# Reshaping a nanobody's interface with a Tat pathway signal sequence domain protein

An exposed β-strand poses a double chemical problem for a binder: its backbone needs precisely aligned hydrogen-bond partners, while its side chains need compatible shape and charge. The target here, a Tat pathway signal sequence domain protein, presents strands beside loops and a helix, with charged and hydrophobic residues intermingled.

Target sequence: MKKIIFVFLILASAYSFAAQKTLRTVEKCRVTSRGMTKDGKRFANCVSLQSGKTFNFTGLVDQTYYKFSKGTVFKVYFYGNGNRNLTLETFDYIGN

Starting nanobody: EVQLVESGGGVVQPGGSLRLSCAASGFSISGYRMYWYRQAAGIERELIASISSSGSTLYVDSVKGRFTISRDNSENTMYLQMNSLRAEDTGLYYCASALDYGYRSSGPGKYYWGQGTLVTVSS

Structure prediction before any mutation:
């Protein structure tokens, strides 16, 4: 009885947690560099004006890539783990 | 003419629930990313949830586990189920849609926006 309930609750909890991705944000991220990888994927780096940490966004579509000119500040919304190879969901222009 | 129209806002007590709708007309939401933004009085609106064309969802930590974004492409409508509402959830709720047409689309640079629906959480 207790063993079956315990296993079921663990599996249900893990399933629910794994199915939902967290939208992460940086309130003010200043673009420091952008470029293209050897395999042709566009990337940009920006530094958080709050934490000083650098965030790397890969796989940018062309028009996002060209908006991410060095020195521009965006609020960025993204997902992924850590600070590298992140997927940009969307962004809001803050300033220069 | 393209429109997004939000509905379902209202006054609710803390701990209560509301279901918001975002009905699209003038285009099909199939193939588009859809977004819910929230704007509290005196601050800039912020993205709180998104849903991809394939149904993948993202949430900010402050709403994760309480809010559920969903879509019904056959009804051309997106939804936000809001449970366990708190005073800090009070604000105008906007839906938005990102225009994405393959190689000519640029991602989130062009949005269709709704006019907003007001949610008030107060005792």
């Amino acid at each position: 009885m207790k063993k079956i309930i315990f296993v079921f609750l663990i599996l249900a909890s893990a399933y629910s947690f794994a199915a939902q991705k967290t939208l992460r944000t940086v309130e003010k991220c200043r673009v420091t560099s952008r470029g293209m990888t050897k395999d042709g994927k566009r990337f940009a780096n920006c530094v958080s004006l709050q934490s000083g940490k650098t965030f790397n966004f890969t796989g940018l579509v062309d028009q996002t890539y060209y908006k991410f000119s060095k020195g521009t500040v965006f609020k960025v919304y993204f997902y992924g783990n850590g600070n590298r190879n992140l997927t940009l969901e969307t962004f809001d222009y803050i300033g220069n | 003419e393209v429109q997004l129209v939000e509905s379902g806002g209202g006054v609710v007590q803390p701990g209560g629930s509301l279901r918001l709708s975002c009905a699209a007309s003038g285009f099909s939401i199939s193939g588009y990313r859809m977004y819910w933004y929230r704007q509290a009085a005196g601050i800039e609106r912020e993205l709180i949830a998104s849903i991809s064309s394939s149904g993948s969802t993202l949430y900010v930590d402050s709403v994760k586990g309480r809010f559920t974004i969903s879509r019904d492409n056959s009804e051309n409508t997106m939804y936000l189920q809001m449970n366990s509402l708190r005073a800090e959830d009070t604000g105008l709720y906007y839906c938005a849609s990102a225009l994405d047409y393959g190689y000519r689309s640029s991602g989130p640079g062009k949005y269709y926006w709704g006019q907003g629906t007001l949610v008030t959480v107060s005792s």

All structures are predicted, and every binding outcome is computed from them rather than measured. Numbering runs sequentially along each chain, not by an antibody scheme, and residues belong to the binder unless marked as the target's.

## Trial 1: Y35→S

Y35 in CDR1 rests against target E89 and hydrogen-bonds to it. Set against the starting design, the serine variant is predicted to bind far more weakly. It has no reliable pose; serine is probably too short to replace either the ring or its hydroxyl. Y35 stays.

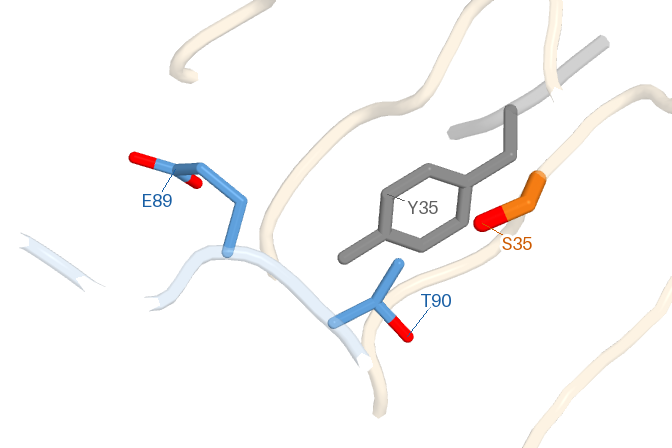
Y35→S beside target E89 and T90, with the old side chain gray, the new one orange and target residues blue. Dashes in these pictures mark polar contacts in a single prediction; the text follows the consensus of the predictions, so the two can differ.

## Trial 2: G109→L

Consider G109 in CDR3, which has no steady target contact. Leucine here helps predicted binding and is carried forward. L109 lies against target Q63, K67 and F91, plausibly burying nonpolar surface that glycine cannot reach. Y35 and S106 also gain contacts, while P108 and Y111 lose some.

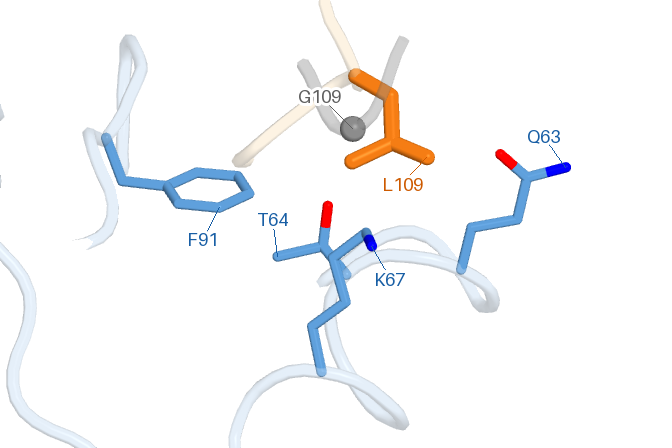
G109→L with target Q63, T64, K67 and F91.

## Trial 3: Y101→W/G107→I/L109→K

In CDR3, Y101 touches target V61, the G107 backbone bonds to target T64 and L88, and L109 meets target Q63, K67 and F91. Predicted affinity for the triple variant falls sharply, and it is dropped. No dependable pose emerges. Crowding at 107 or repulsion from target K67 could contribute, but the changes are not separated.

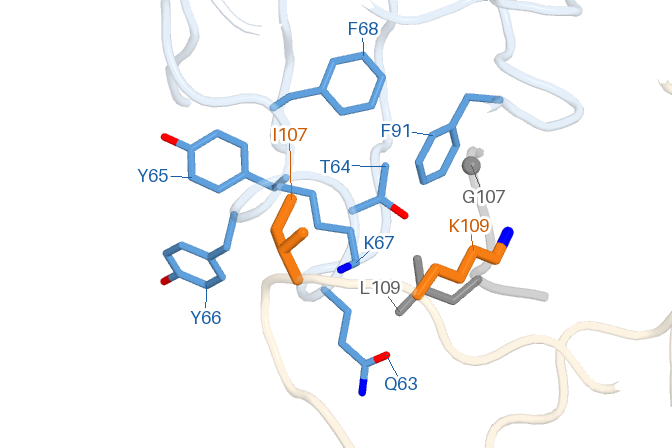
G107→I and L109→K laid onto the earlier pose, near target Q63, T64, K67 and F91.

## Trial 4: S105→Y

S105 in CDR3 only grazes target G59, V61 and T87. On evaluation, the tyrosine variant is predicted to bind more weakly than the best design so far. Y105 finds no steady partner, so its bulk apparently earns nothing in this setting. The variant is set aside.

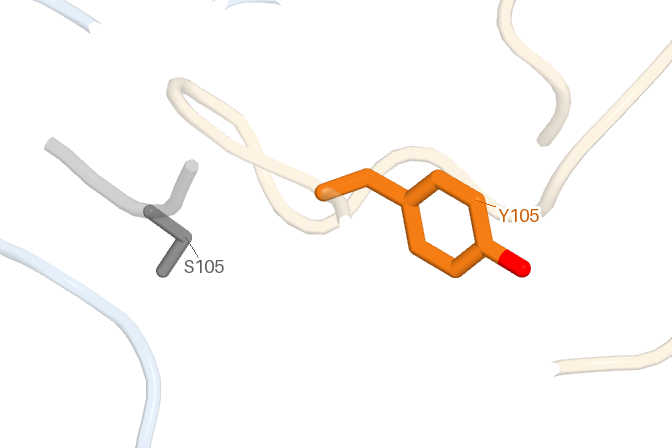
S105→Y, with the old binder laid onto the new pose and no target residue close enough to draw.

## Trial 5: Y59→N

Y59 in CDR2 leans on target Q20 and pairs its backbone with target K21 and L23. Versus the best design so far, the asparagine variant has far weaker predicted binding. No trustworthy pose shows why, though the ring may support the backbone pairing. Y59 stays.

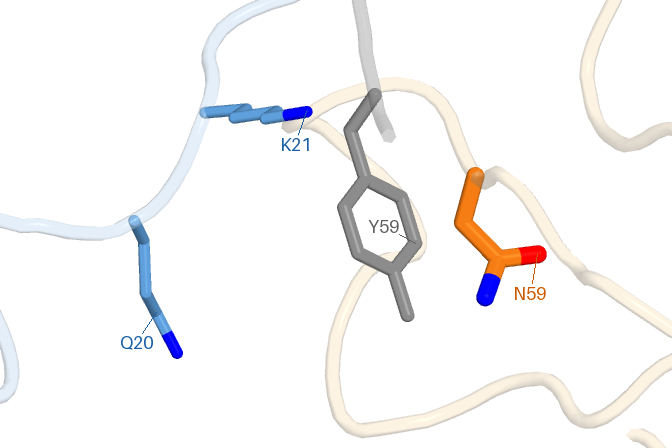
Y59→N beside target Q20 and K21.

## Trial 6: R33→K/L58→A/S105→Y

R33 in CDR1 forms a salt bridge with target E89, L58 in CDR2 contacts target K21, L23, Y79 and E89, and S105 brushes the surface around target V61. Together, these changes greatly help predicted binding, and all are kept.

K33 preserves the salt bridge, A58 still touches target K21 and L23, and Y105 now reaches target V61. T57 gains a backbone hydrogen bond with target K21, perhaps because a smaller neighbor lets the strands approach. No single change can take the credit, and the earlier loss with S105→Y alone suggests that context matters.

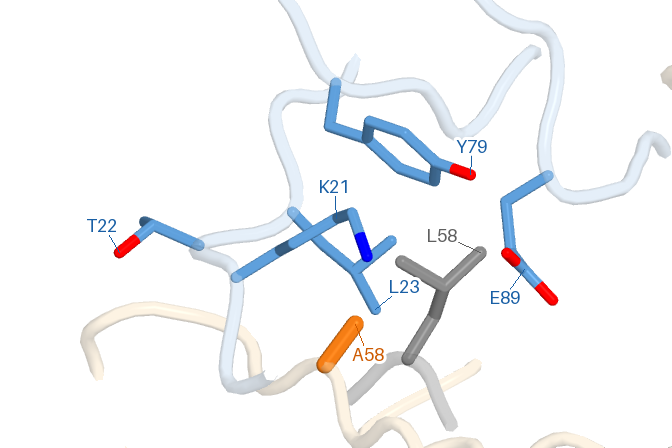
L58→A among target K21, T22, L23, Y79 and E89.

## Trial 7: A58→Y

A58 sits against target K21 and L23. With tyrosine, predicted affinity drops steeply, so alanine remains. The variant cannot be placed with confidence; a large ring probably does not fit between the paired strands.

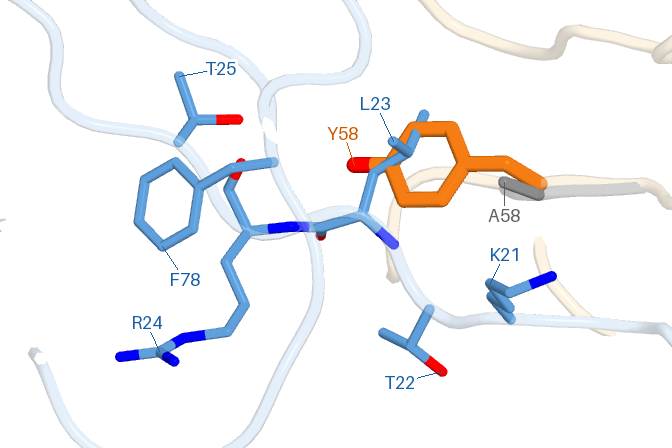
A58→Y laid onto the earlier pose, near target K21 through T25 and F78.

## Trial 8: S106→Q

S106 in CDR3 hydrogen-bonds to the backbone of target T58 and L88, pairs its own backbone with target G59 and V61, and nestles against target T87 and L88. The glutamine variant is computed to bind far more weakly than the best design so far and is dropped. The pose shifts, leaving Q106 just brushing target K67. The longer side chain seems unable to occupy serine's niche.

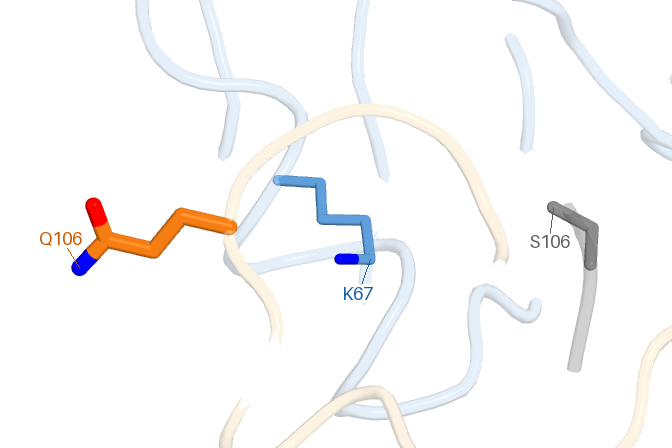
S106→Q near target K67, with the old binder laid onto the new pose.

## Trial 9: S106→L

Leucine replaces the same serine, removing the hydroxyl that bonds to the target backbone. Against the best design so far, predicted binding is much weaker. The pose again moves, and L106 only skims target Q63 and K67. Since polar and nonpolar replacements both lose, size is a likely constraint. S106 stays.

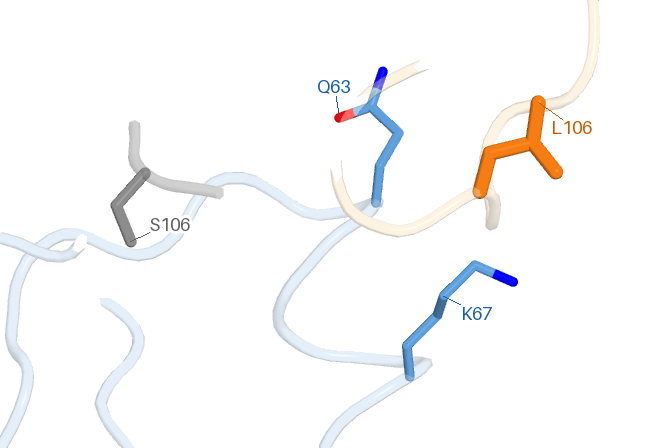
S106→L near target Q63 and K67, with the old binder laid onto the new pose.

## Trial 10: Y105→Q

Take Y105, which rests on target V61. Glutamine badly hurts predicted binding and is not kept. Q105 makes only glancing contact with target G59 and L88, and S106 loses its packing against target T87. The tyrosine may help seat this stretch of CDR3.

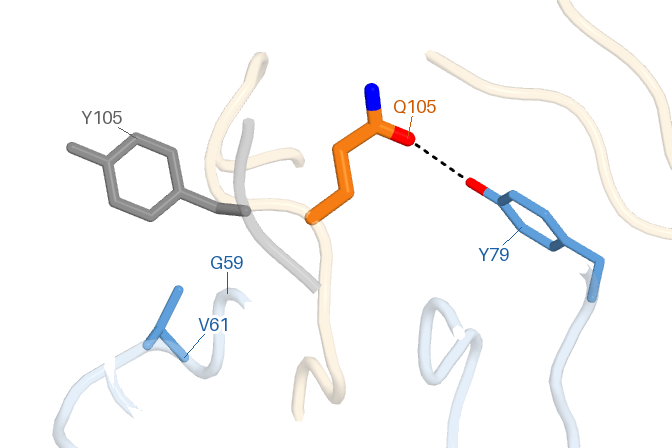
Y105→Q with target G59, V61 and Y79.

## Trial 11: T57→A

T57 in CDR2 shares a backbone hydrogen bond with target K21. Predicted affinity for the alanine variant goes far down, so T57 stays. That bond survives, but Y35 loses contact with target T90, and K110 loses bonds to target T90 and F91. Threonine's β-branching may stiffen the strand and thereby orient the wider interface.

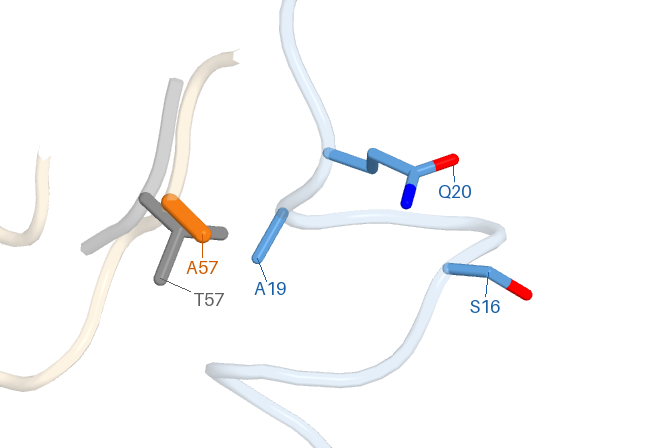
T57→A near target S16, A19 and Q20.

## Trial 12: Y105→F

This change removes only the hydroxyl from Y105, the neighbor of target V61. The resulting binder is expected to bind far more weakly than the best design so far. The pose shifts, F105 has no stable contact, and S106 loses bonds to target T58, G59 and V61. The hydroxyl appears to matter, although the contacts reveal no partner for it. Y105 stays.

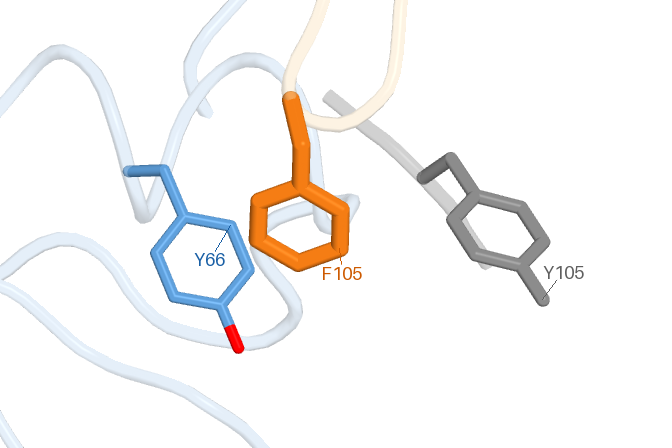
Y105→F near target Y66, with the old binder laid onto the new pose.

## Trial 13: Y59→V

Valine puts a branched hydrocarbon where Y59 meets target Q20, K21 and L23. Compared with the best design so far, modelled binding is far weaker, and the change is dropped. Local contacts persist, but Y35, K64 and L109 lose packing, suggesting that tyrosine helps position the whole binder.

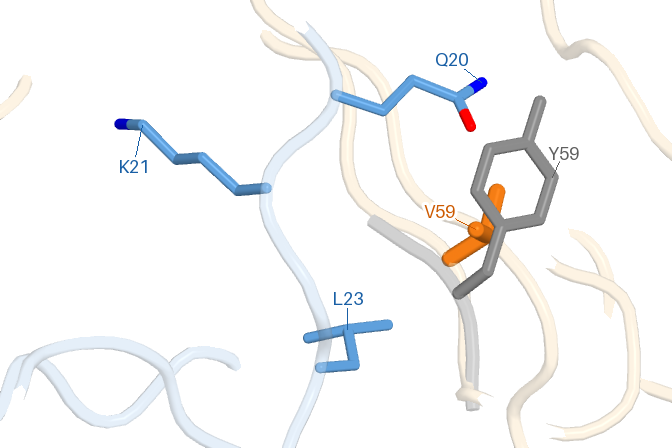
Y59→V with target Q20, K21 and L23.

## Trial 14: S50→N

Now consider S50 in CDR2, which touches target E89. Asparagine hurts predicted binding, so serine remains. N50 keeps that contact and adds a hydrogen bond to target Y79, but K110 loses its salt bridge with target D92 and its bond to target F91. The distant losses may outweigh the local gain.

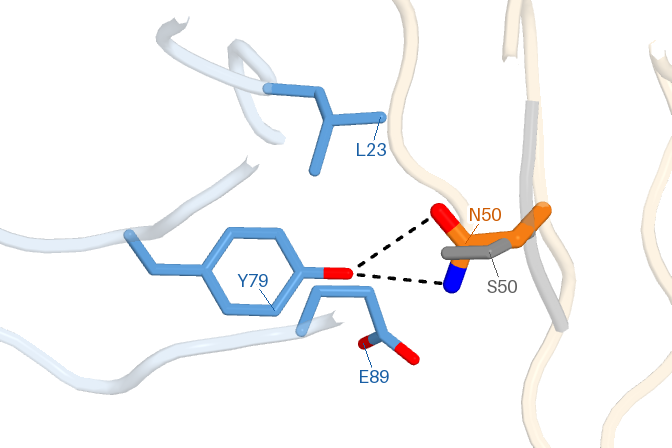
S50→N with target L23, Y79 and E89.

## Trial 15: Y59→H

Histidine offers a smaller, more polar ring where Y59 lies against target Q20. Predicted affinity goes down sharply, and Y59 stays. H59 retains both that packing and the backbone bonds to target K21 and L23, so the contacts do not explain the loss.

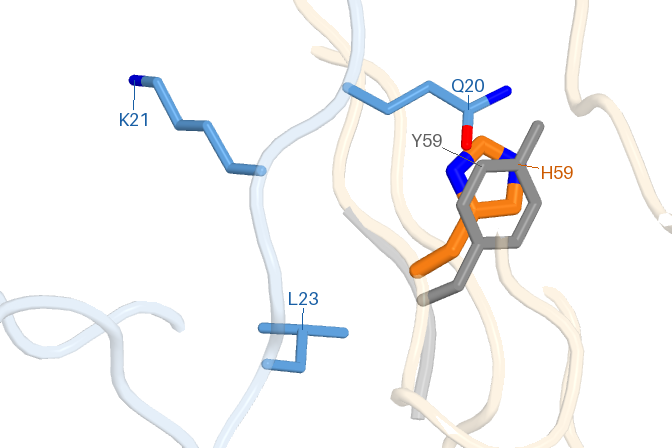
Y59→H with target Q20, K21 and L23.

## Trial 16: G107→Q

G107 bonds through its backbone to target T64 and L88. Evaluated against the best design so far, the glutamine variant has much weaker predicted binding. Q107 scarcely reaches target L88 and E89, and S106 loses bonds to target T58 and V61. This segment probably needs glycine's compactness or flexibility, and G107 stays.

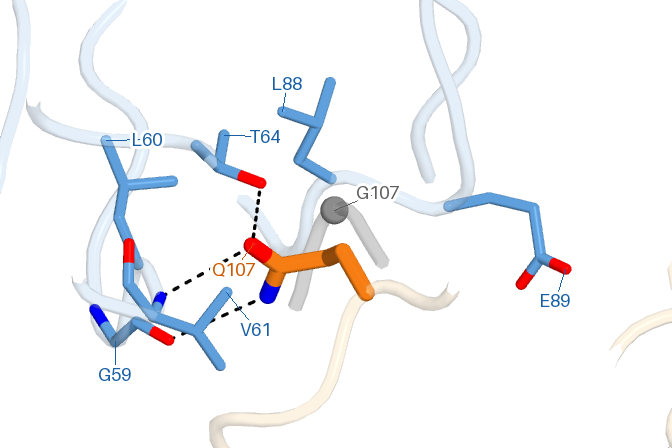
G107→Q among target G59, V61, T64, L88 and E89.

## Trial 17: L99→R

L99 in CDR3 makes no consistent target contact. Versus the best design so far, the arginine variant is predicted to bind more weakly and is dropped. R99 finds no partner either, but the pose shifts and both Y101 and Y105 leave target V61. Leucine may support the loop's shape indirectly.

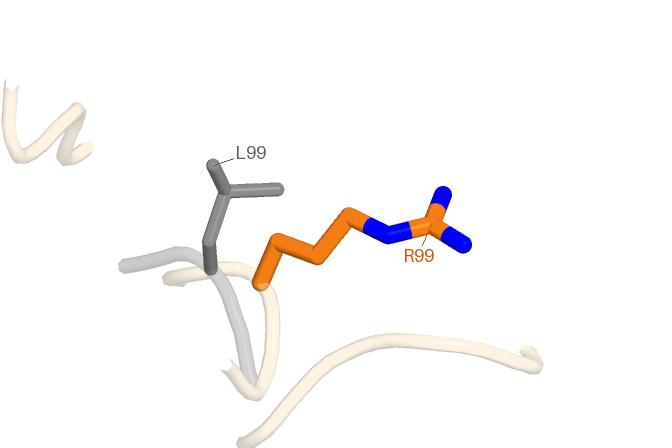
L99→R, with the old binder laid onto the new pose and no target residue close enough to draw.

## Trial 18: P108→H

Turn to P108 in CDR3, which lightly touches target V61, T64, E89, T90 and F91. Histidine helps predicted binding and is kept. H108 packs against target E89 and makes backbone hydrogen bonds with target E89 and T90. Proline lacks a backbone NH and restricts geometry, so its removal may matter as much as histidine's arrival.

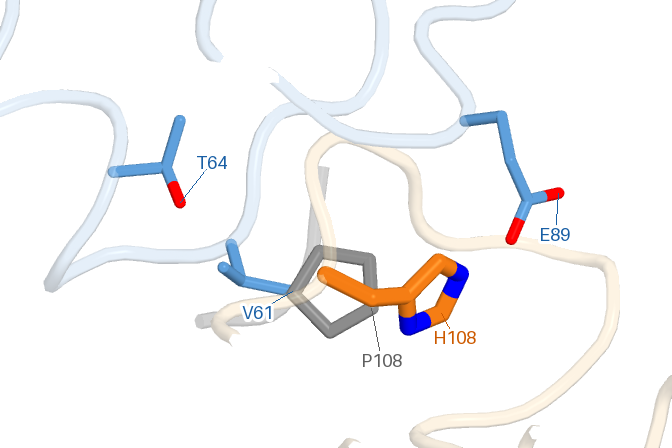
P108→H with target V61, T64 and E89.

## The resulting design

The best design overall carries R33→K/L58→A/S105→Y/P108→H/G109→L. Its interface is confidently modelled, and its predicted binding is far stronger than that of the start.

Final sequence: EVQLVESGGGVVQPGGSLRLSCAASGFSISGYKMYWYRQAAGIERELIASISSSGSTAYVDSVKGRFTISRDNSENTMYLQMNSLRAEDTGLYYCASALDYGYRYSGHLKYYWGQGTLVTVSS

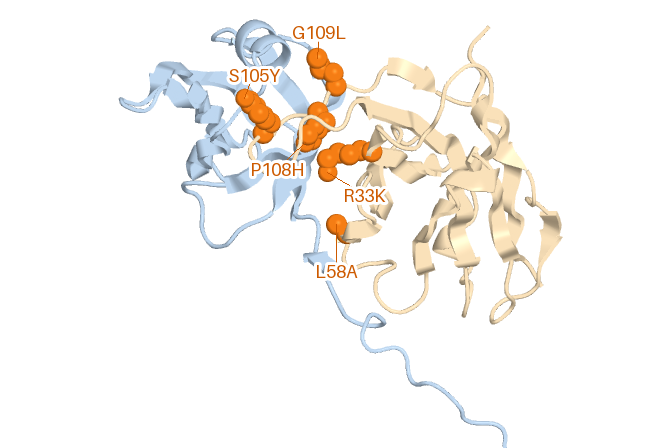
The final complex, with the target pale blue, the binder pale orange and side chains that differ from the start as orange spheres.

## What this target wants from a binder

The predictions favor two stretches of backbone pairing. In CDR2, positions 57 to 59 run along target A19 to L23 and do best with threonine at 57, a small residue at 58 and tyrosine at 59. In CDR3, compact S106 and G107 fit between target T58 to T64 and target L88, and H108 extends the pairing to target E89.

Around these stretches, the favored design meets target E89 with a positive charge at 33 and tyrosine at 35, while K110 pairs with target D92. Hydrophobic L109 covers target F91, and Y105 covers target V61 when accompanied by K33 and A58.

The predictions argue against bulk at 58, 106 or 107, asparagine at 50, arginine at 99, and trimming T57 or the tyrosines at 35, 59 and 105. Even a change that preserves its own contacts can cost predicted affinity, so each is best judged across the whole interface.